# Reading a minibinder's interface, swap by swap

Our starting design was a 65-residue minibinder that lay against its target through two helices. That target was a carboxypeptidase-like regulatory domain-containing protein from Flavobacteriaceae.

Target sequence: MTKTVFLLLLIVFPFYGWGQIQGTFVQDGYPYPMVKVYFEGISGKASSSFEGNFQLKIPQDSIPNHLIINYNGITLTVTDCPLENGETLDFGTFILPKFKQLTIEEYHALKRKNRKQCLPLYQGSNIVGYQLKNELEASKLQLYCDENKGVSNFIFDKKRNAFTTSWENFIHCN

Starting binder: MSEEEPKKAIERAQQQLQVERAQGKLDPEEVRENVEKYVEYLKEHGYTELAEKLEKAYEEFLKSL

Predicted structure:
Amino acid sequence: MTKTVFLLLLIVFPFYGWGQIQGTFVQDGYPYPMVKVYFEGISGKASSSFEGNFQLKIPQDSIPNHLIINYNGITLTVTDCPLENGETLDFGTFILPKFKQLTIEEYHALKRKNRKQCLPLYQGSNIVGYQLKNELEASKLQLYCDENKGVSNFIFDKKRNAFTTSWENFIHCN
Amino acid sequence: MSEEEPKKAIERAQQQLQVERAQGKLDPEEVRENVEKYVEYLKEHGYTELAEKLEKAYEEFLKSL
Repeated sequence: MTKTVFLLLLIVFPFYGWGQIQGTFVQDGYPYPMVKVYFEGISGKASSSFEGNFQLKIPQDSIPNHLIINYNGITLTVTDCPLENGETLDFGTFILPKFKQLTIEEYHALKRKNRKQCLPLYQGSNIVGYQLKNELEASKLQLYCDENKGVSNFIFDKKRNAFTTSWENFIHCN
Repeated sequence: MSEEEPKKAIERAQQQLQVERAQGKLDPEEVRENVEKYVEYLKEHGYTELAEKLEKAYEEFLKSL
């Protein structure tokens, strides 16, 4: 009797097989926690662990579109993700890009419209600088491409207010 | 193994929480769940002092809301 009930429960689980995507986020050689990952317009979000790992499952009846990666108020968008029902995609390790940083003095020297493109950098509860959300750190772009696939080809999309690339570029830096 | 990796991860998590609060996007239940996982991870790897510091920092962060 107990084995029969257990077997029925196992059979039911395959009917709820969801597509999923997984990977690991790092920056400057360290894991990056609390990176939010989700598909635009689909319920369900994942958050990276202390080791930078995440796993995102989506409902079987969903049609994935744009994969959203959000960290520190920065939004990256990956288009054309080829995730299928019951499939697991693993993009391996992705190095999160750094954005151009400003000192507090440089921030205050900006025109007001440009200051609106800045996000604060904290040490504890204190603001110690700013980063631009619309400009990658130029000195790091070539390094990312040479050592880590898929980072250098993000292009800022004003409509989305987010850096955007394709899935192919995201997993490869060709 | 050096304490630099877990200290860096804590620093990044705190940065994320501050930005989320400033943007009005903070989810208290999600934050609690993440902090509990981080504390558990630190204790499992022998970083008990860092785990206690993280718990205290989280309690102080909640008071600042």

Helix 1 ran along the target's Tyr30 to Met34 stretch and reached its Asn72 and Tyr122. Helix 2 met target Met34, Lys36 and Phe50. All structures and binding effects here were computed, and none was tested experimentally.

Each step changed the working design, meaning the best binder up to that point. Swapped residues always belong to the binder.

## 1. Gln15 to Ile, Leu42 to Trp

This variant was predicted to bind far less tightly than the start, which remained the working design. On helix 1, Gln15 had hydrogen-bonded to the backbone of target Pro120 and Tyr122; on helix 2, Leu42 had rested against target Phe50. The variant could not be placed reliably, so lost bonds and added bulk were only suspects.

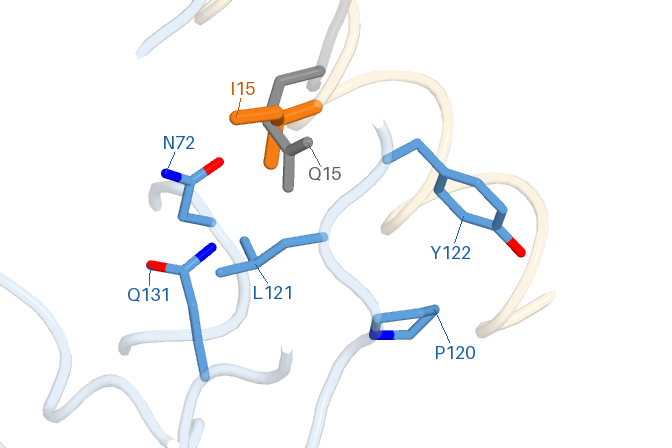
Gln15 to Ile near target Asn72, Pro120 and Tyr122, with the old side chain gray, the new orange and target residues blue. Each close-up shows one of several predicted models, with close polar atoms joined by dashes; the text goes by what most predictions agree on, which may be fewer bonds.

## 2. Glu5 to Ala, Arg12 to Ile

Binding-wise, this helix 1 variant was predicted to be unchanged, and was set aside. Ala5 only grazed target Tyr30. Ile12 gave up arginine's backbone hydrogen bonds but still covered target Tyr32 and Pro33, so packing may have sufficed there.

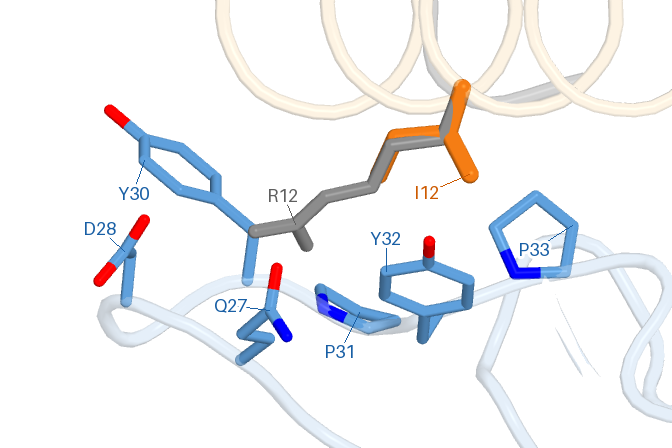
Arg12 to Ile beside target Gln27, Tyr32 and Pro33.

## 3. Pro6 to Ala, Arg12 to His

Carrying these helix 1 swaps, the binder was predicted to bind better, and became the working design. Ala6 settled against target Phe50, which proline had scarcely reached, and the binder's Met1 joined it. His12 kept a hydrogen bond to the target's Pro31 backbone. Either swap could have been responsible.

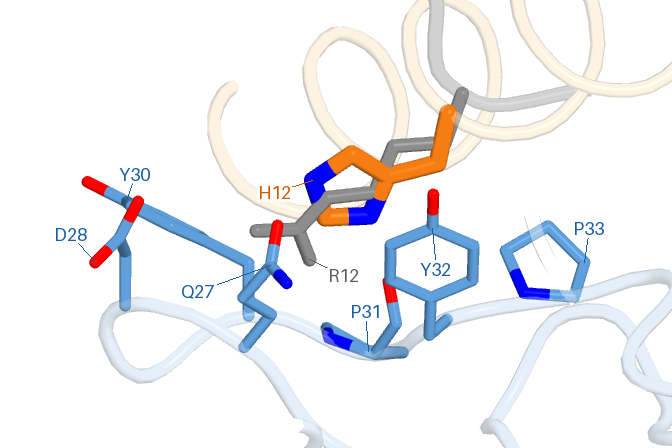
Arg12 to His beside target Tyr30, Pro31 and Tyr32.

## 4. Ala9 to Val

With this swap, the models suggested, the binder might well bind more avidly, so we kept it. On helix 1, alanine had touched target Pro33 and Phe50; valine reached Pro31 too. Its branched, nonpolar side chain probably filled the space among those rings better.

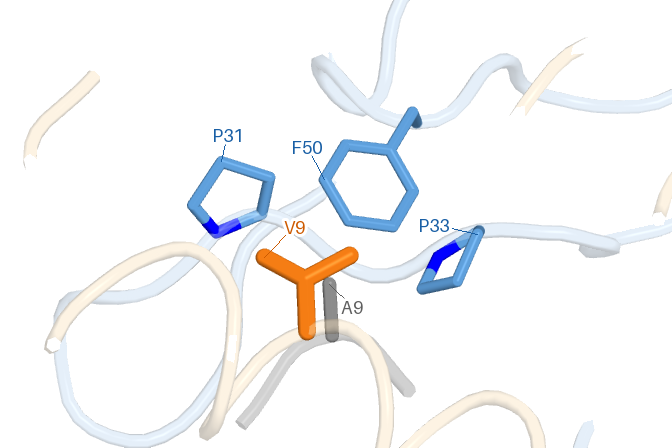
Ala9 to Val among target Pro31, Pro33 and Phe50.

## 5. Leu17 to Gln, Glu20 to Gln

This helix 1 variant was expected to bind about as tightly as the working design, and was dropped. Gln17 still leaned on target Met34, while Gln20 lost the salt bridge to target Lys36. That bridge seemed dispensable.

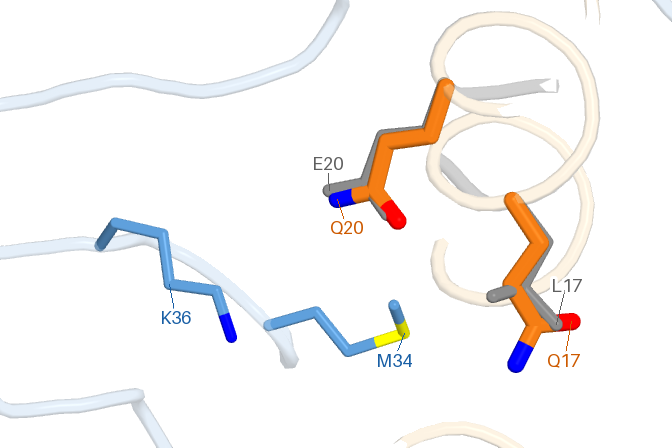
Leu17 to Gln and Glu20 to Gln near target Met34 and Lys36.

## 6. Gln18 to Tyr

Predicted binding was unchanged by this helix 1 swap, so glutamine stayed. Tyrosine spread over target Tyr122, Gly124 and Ser125 but lost the hydrogen bond to Gly124's backbone, perhaps an even trade.

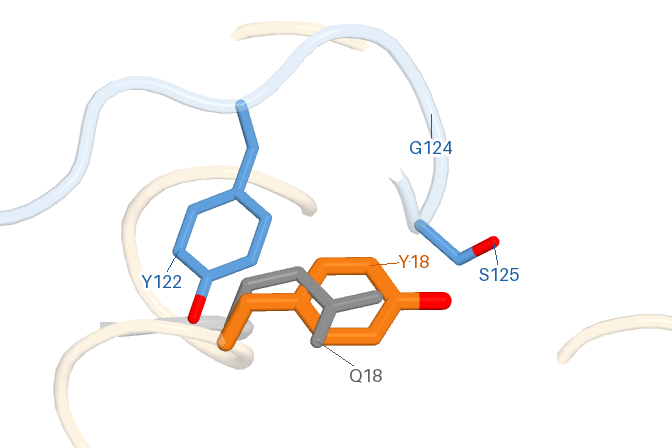
Gln18 to Tyr beside target Tyr122, Gly124 and Ser125.

## 7. Lys8 to Gly, Ala13 to Lys

Carrying these helix 1 swaps, the binder was predicted to bind worse, and we discarded it. Gly8 nearly let go of target Tyr30. Lys13 pressed against target Tyr32, Pro33 and Met34, where alanine had made little contact, and the binder shifted. Crowding, or glycine loosening the helix, could have outweighed the new contacts.

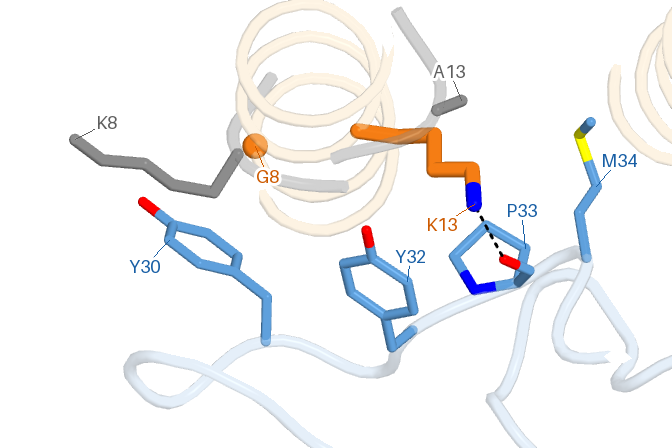
Ala13 to Lys and Lys8 to Gly near target Tyr30, Tyr32, Pro33 and Met34.

## 8. Lys8 to Ala, Glu20 to Arg

With these helix 1 swaps, modelled binding was much as before, and neither was kept. Ala8 still touched target Tyr30. Arg20 replaced the salt bridge with a like charge near target Lys36, but hydrogen-bonded to the target's Met34 backbone, possibly compensating.

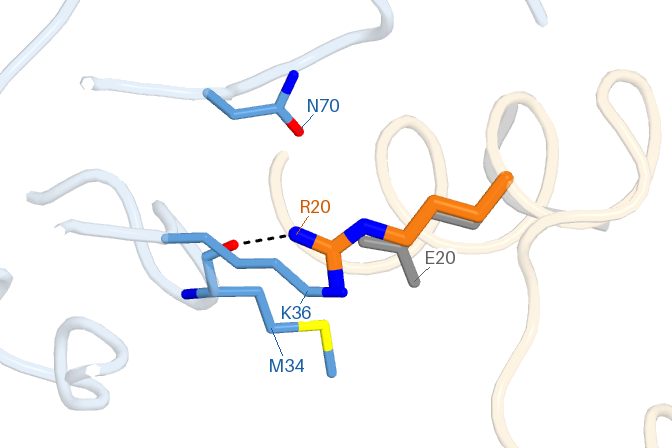
Glu20 to Arg near target Met34, Lys36 and Asn70.

## 9. His12 to Arg, Gln16 to Asn

This helix 1 variant was predicted to bind more tightly, and became the working design. Arg12 regained its hydrogen bonds to the backbone of target Gln27 and Tyr30. The shorter Asn16 touched less than glutamine but held target Met34 and the Asn72 backbone. Meanwhile, the binder's Tyr38 bonded to the backbone of target Met34 and Ser48, and its Glu30 to target Ser47. Helix 2 may have seated better, though neither swap alone could take the credit.

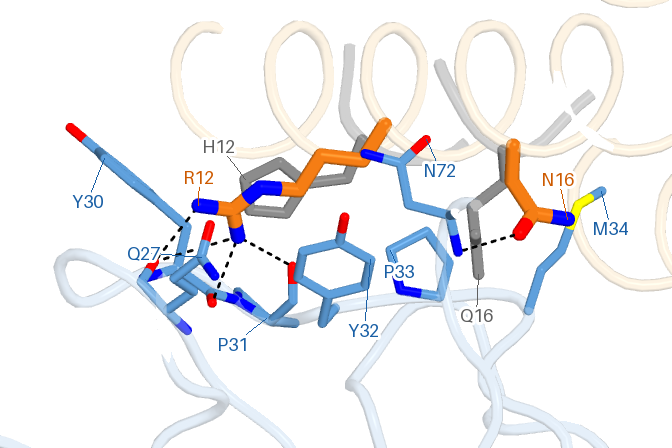
His12 to Arg and Gln16 to Asn near target Gln27, Tyr30, Pro31, Met34 and Asn72.

## 10. Glu5 to Tyr

Binding-wise, this helix 1 variant was computed to be unchanged, so glutamate stayed. Tyrosine added target Pro31 to the existing Tyr30 contact, but extra packing here apparently mattered little.

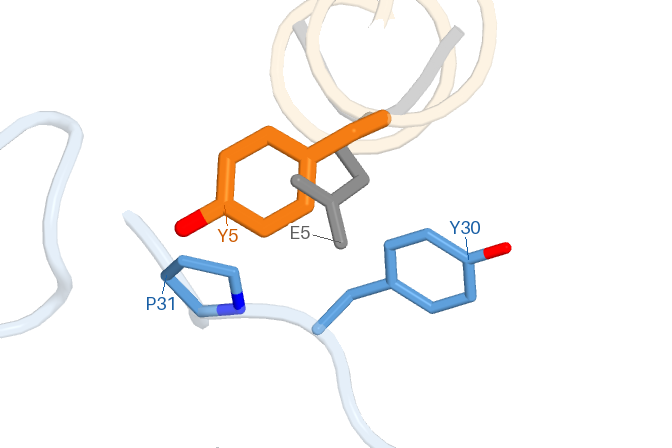
Glu5 to Tyr beside target Tyr30 and Pro31.

## 11. Val35 to Ile, Leu42 to Val

Carrying these helix 2 swaps, the binder was expected to bind worse, and was dropped. Ile35 still only brushed target Met34, and Val42 still met target Phe50. Elsewhere, the binder's Glu30 lost its bonds to target Lys36 and Ser47, hinting at a subtle repositioning.

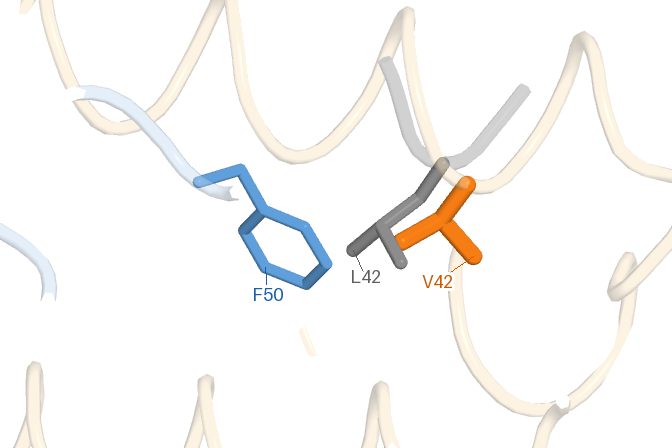
Leu42 to Val beside target Phe50.

## 12. Gln15 to Asp

With this helix 1 swap, the binder was predicted to bind less avidly, so glutamine stayed. Its hydrogen bonds to target Asn72 and the Pro120 and Tyr122 backbone all vanished with aspartate. That side chain is shorter and lacks the amide's hydrogen-bond donor, so both reach and chemistry probably counted.

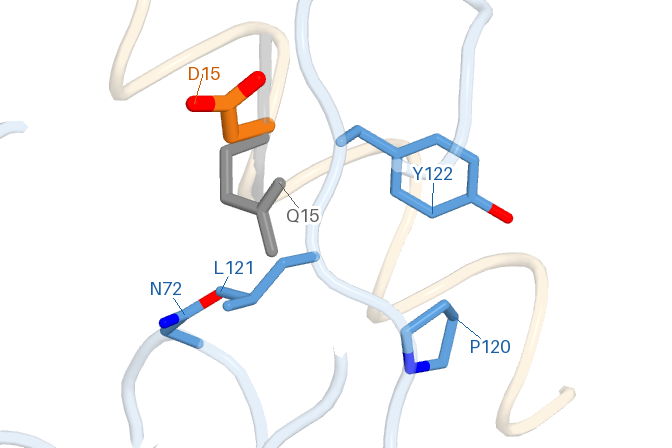
Gln15 to Asp near target Asn72, Pro120, Leu121 and Tyr122.

## 13. Ile10 to Leu, Glu30 to Lys

This variant was predicted to bind less tightly than the working design, and was discarded. Leu10, on helix 1, preserved the contact with target Phe50. On helix 2, Glu30 had paired with target Lys36 and Lys45, whereas Lys30 found no lasting partner. Charge reversal was the likelier cause.

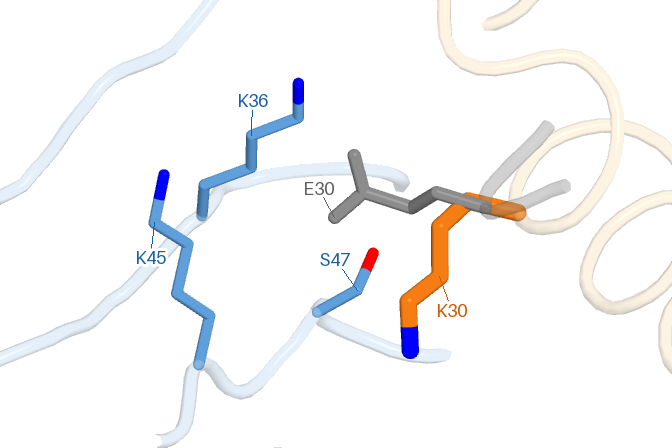
Glu30 to Lys near target Lys36, Lys45 and Ser47.

## 14. Gln15 to Val, Asn16 to Gly

Modelled binding was impaired in this helix 1 variant, and we left it behind. Val15 merely skimmed target Asn72, and Gly16 lost hold of target Met34 and Asn72. Removing both amides, and their hydrogen bonds, plausibly explained the decline.

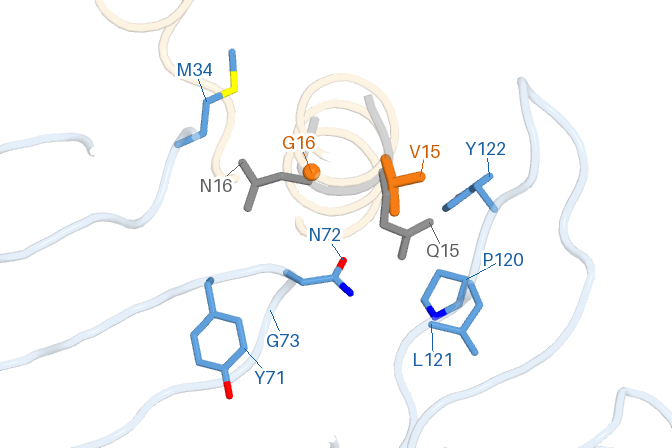
Gln15 to Val and Asn16 to Gly near target Met34, Asn72 and Tyr122.

## 15. Leu17 to Met

Carrying this helix 1 swap, the binder was expected to bind like the working design, so leucine stayed. Methionine lay against target Met34 just as leucine and glutamine had, suggesting an undemanding contact.

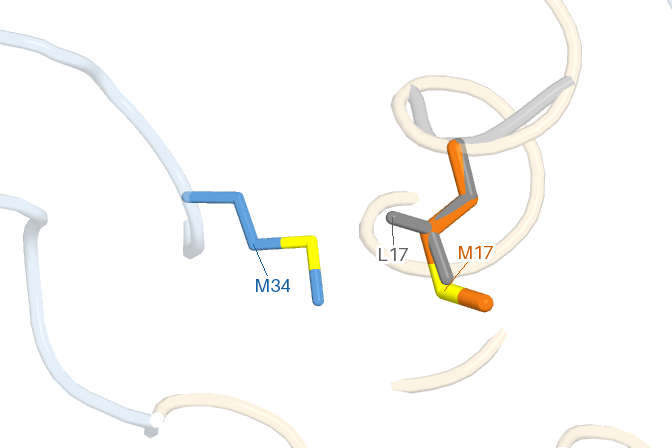
Leu17 to Met beside target Met34.

## 16. Asn34 to Asp, Leu42 to Phe

With these helix 2 swaps, the binder was predicted to bind far less avidly, and was dropped. Asp34 gained a salt bridge to target Lys36 and a hydrogen bond to target Ser47, while the binder's Glu30 lost both. Phe42 still met target Phe50. The contacts did not explain so large a decline.

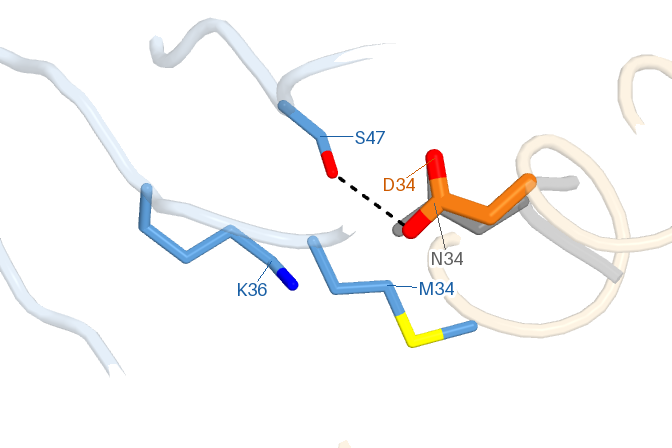
Asn34 to Asp near target Met34, Lys36 and Ser47.

## 17. Glu30 to Asp, Asn34 to Asp

This helix 2 variant was computed to bind about as tightly as the working design, and was not kept. Asp30 held only target Lys45, while Asp34 took over target Lys36 and Ser47. The acids apparently shared glutamate's job, which cast suspicion on Phe42 in the previous step.

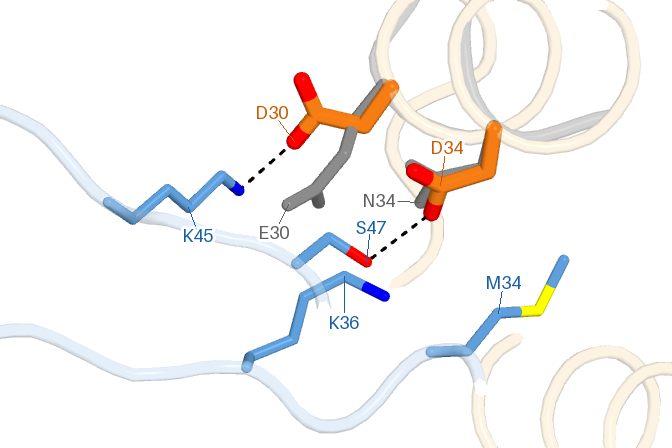
Asn34 to Asp and Glu30 to Asp near target Lys36, Lys45 and Ser47.

## 18. Arg12 to Ile, Gln18 to Met

Binding-wise, this helix 1 variant was predicted to be unchanged, and was set aside. Both positions lost hydrogen bonds to the target backbone, but Ile12 still covered target Tyr32 and Pro33, and Met18 target Tyr122. Again, packing seemed sufficient.

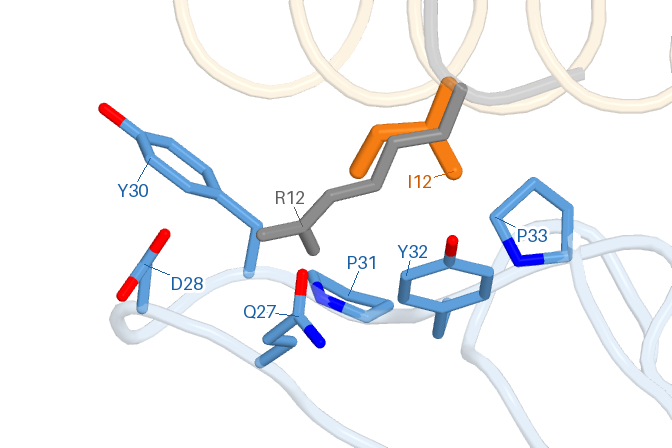
Arg12 to Ile near target Gln27, Tyr32 and Pro33.

## 19. Lys8 to Gly, Tyr38 to Phe

Carrying these swaps, the binder was predicted to bind far worse, and was discarded. Gly8, on helix 1, lost target Tyr30. On helix 2, Phe38 lacked the hydroxyl for bonding to the backbone of target Met34 and Ser48, and touched only target Phe50. That hydroxyl probably mattered, though glycine may have shared the blame.

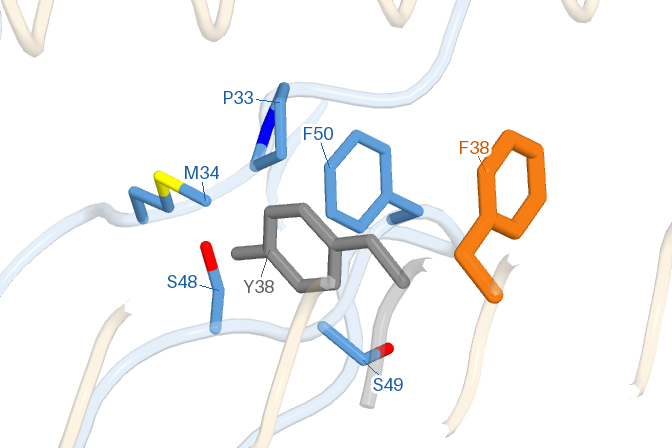
Tyr38 to Phe near target Met34, Ser48 and Phe50.

## What this target wants

The best design came from step 9. It differed from the start by Pro6 to Ala, Ala9 to Val and Gln16 to Asn, and was predicted to bind far better, with a confidently modelled interface.

Final binder: MSEEEAKKVIERAQQNLQVERAQGKLDPEEVRENVEKYVEYLKEHGYTELAEKLEKAYEEFLKSL

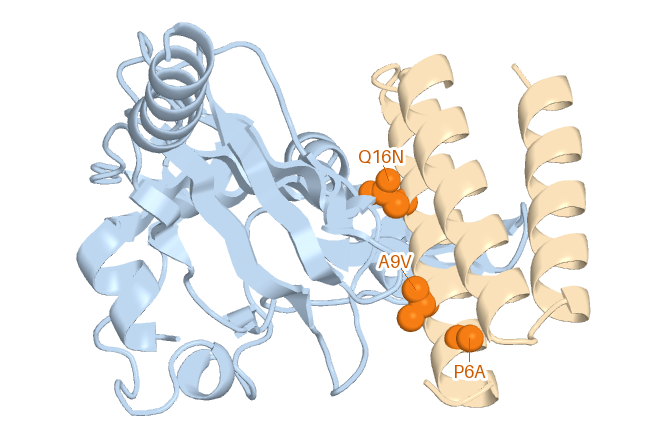
The final complex, with the target pale blue, the binder pale orange and side chains that differ from the start as orange spheres.

The predictions favored nonpolar packing around target Pro31, Pro33 and Phe50, best shown by the binder's Val9, with Ala6, Ile10 and Leu42 also meeting Phe50. They favored Gln15 for hydrogen bonds to target Asn72 and the backbone around Tyr122. With less certainty, because the swaps came in pairs, they favored Asn16 alongside Arg12, tyrosine at binder position 38, and an acid at 30 facing the target's lysines.

Binder positions 5, 12, 17, 18 and 20 tolerated varied chemistry, and extra contacts alone guaranteed nothing. The predictions argued against replacing Gln15 and, from paired swaps only, against replacing Leu42 or Tyr38, placing lysine at 13 or 30, or putting glycine into helix 1.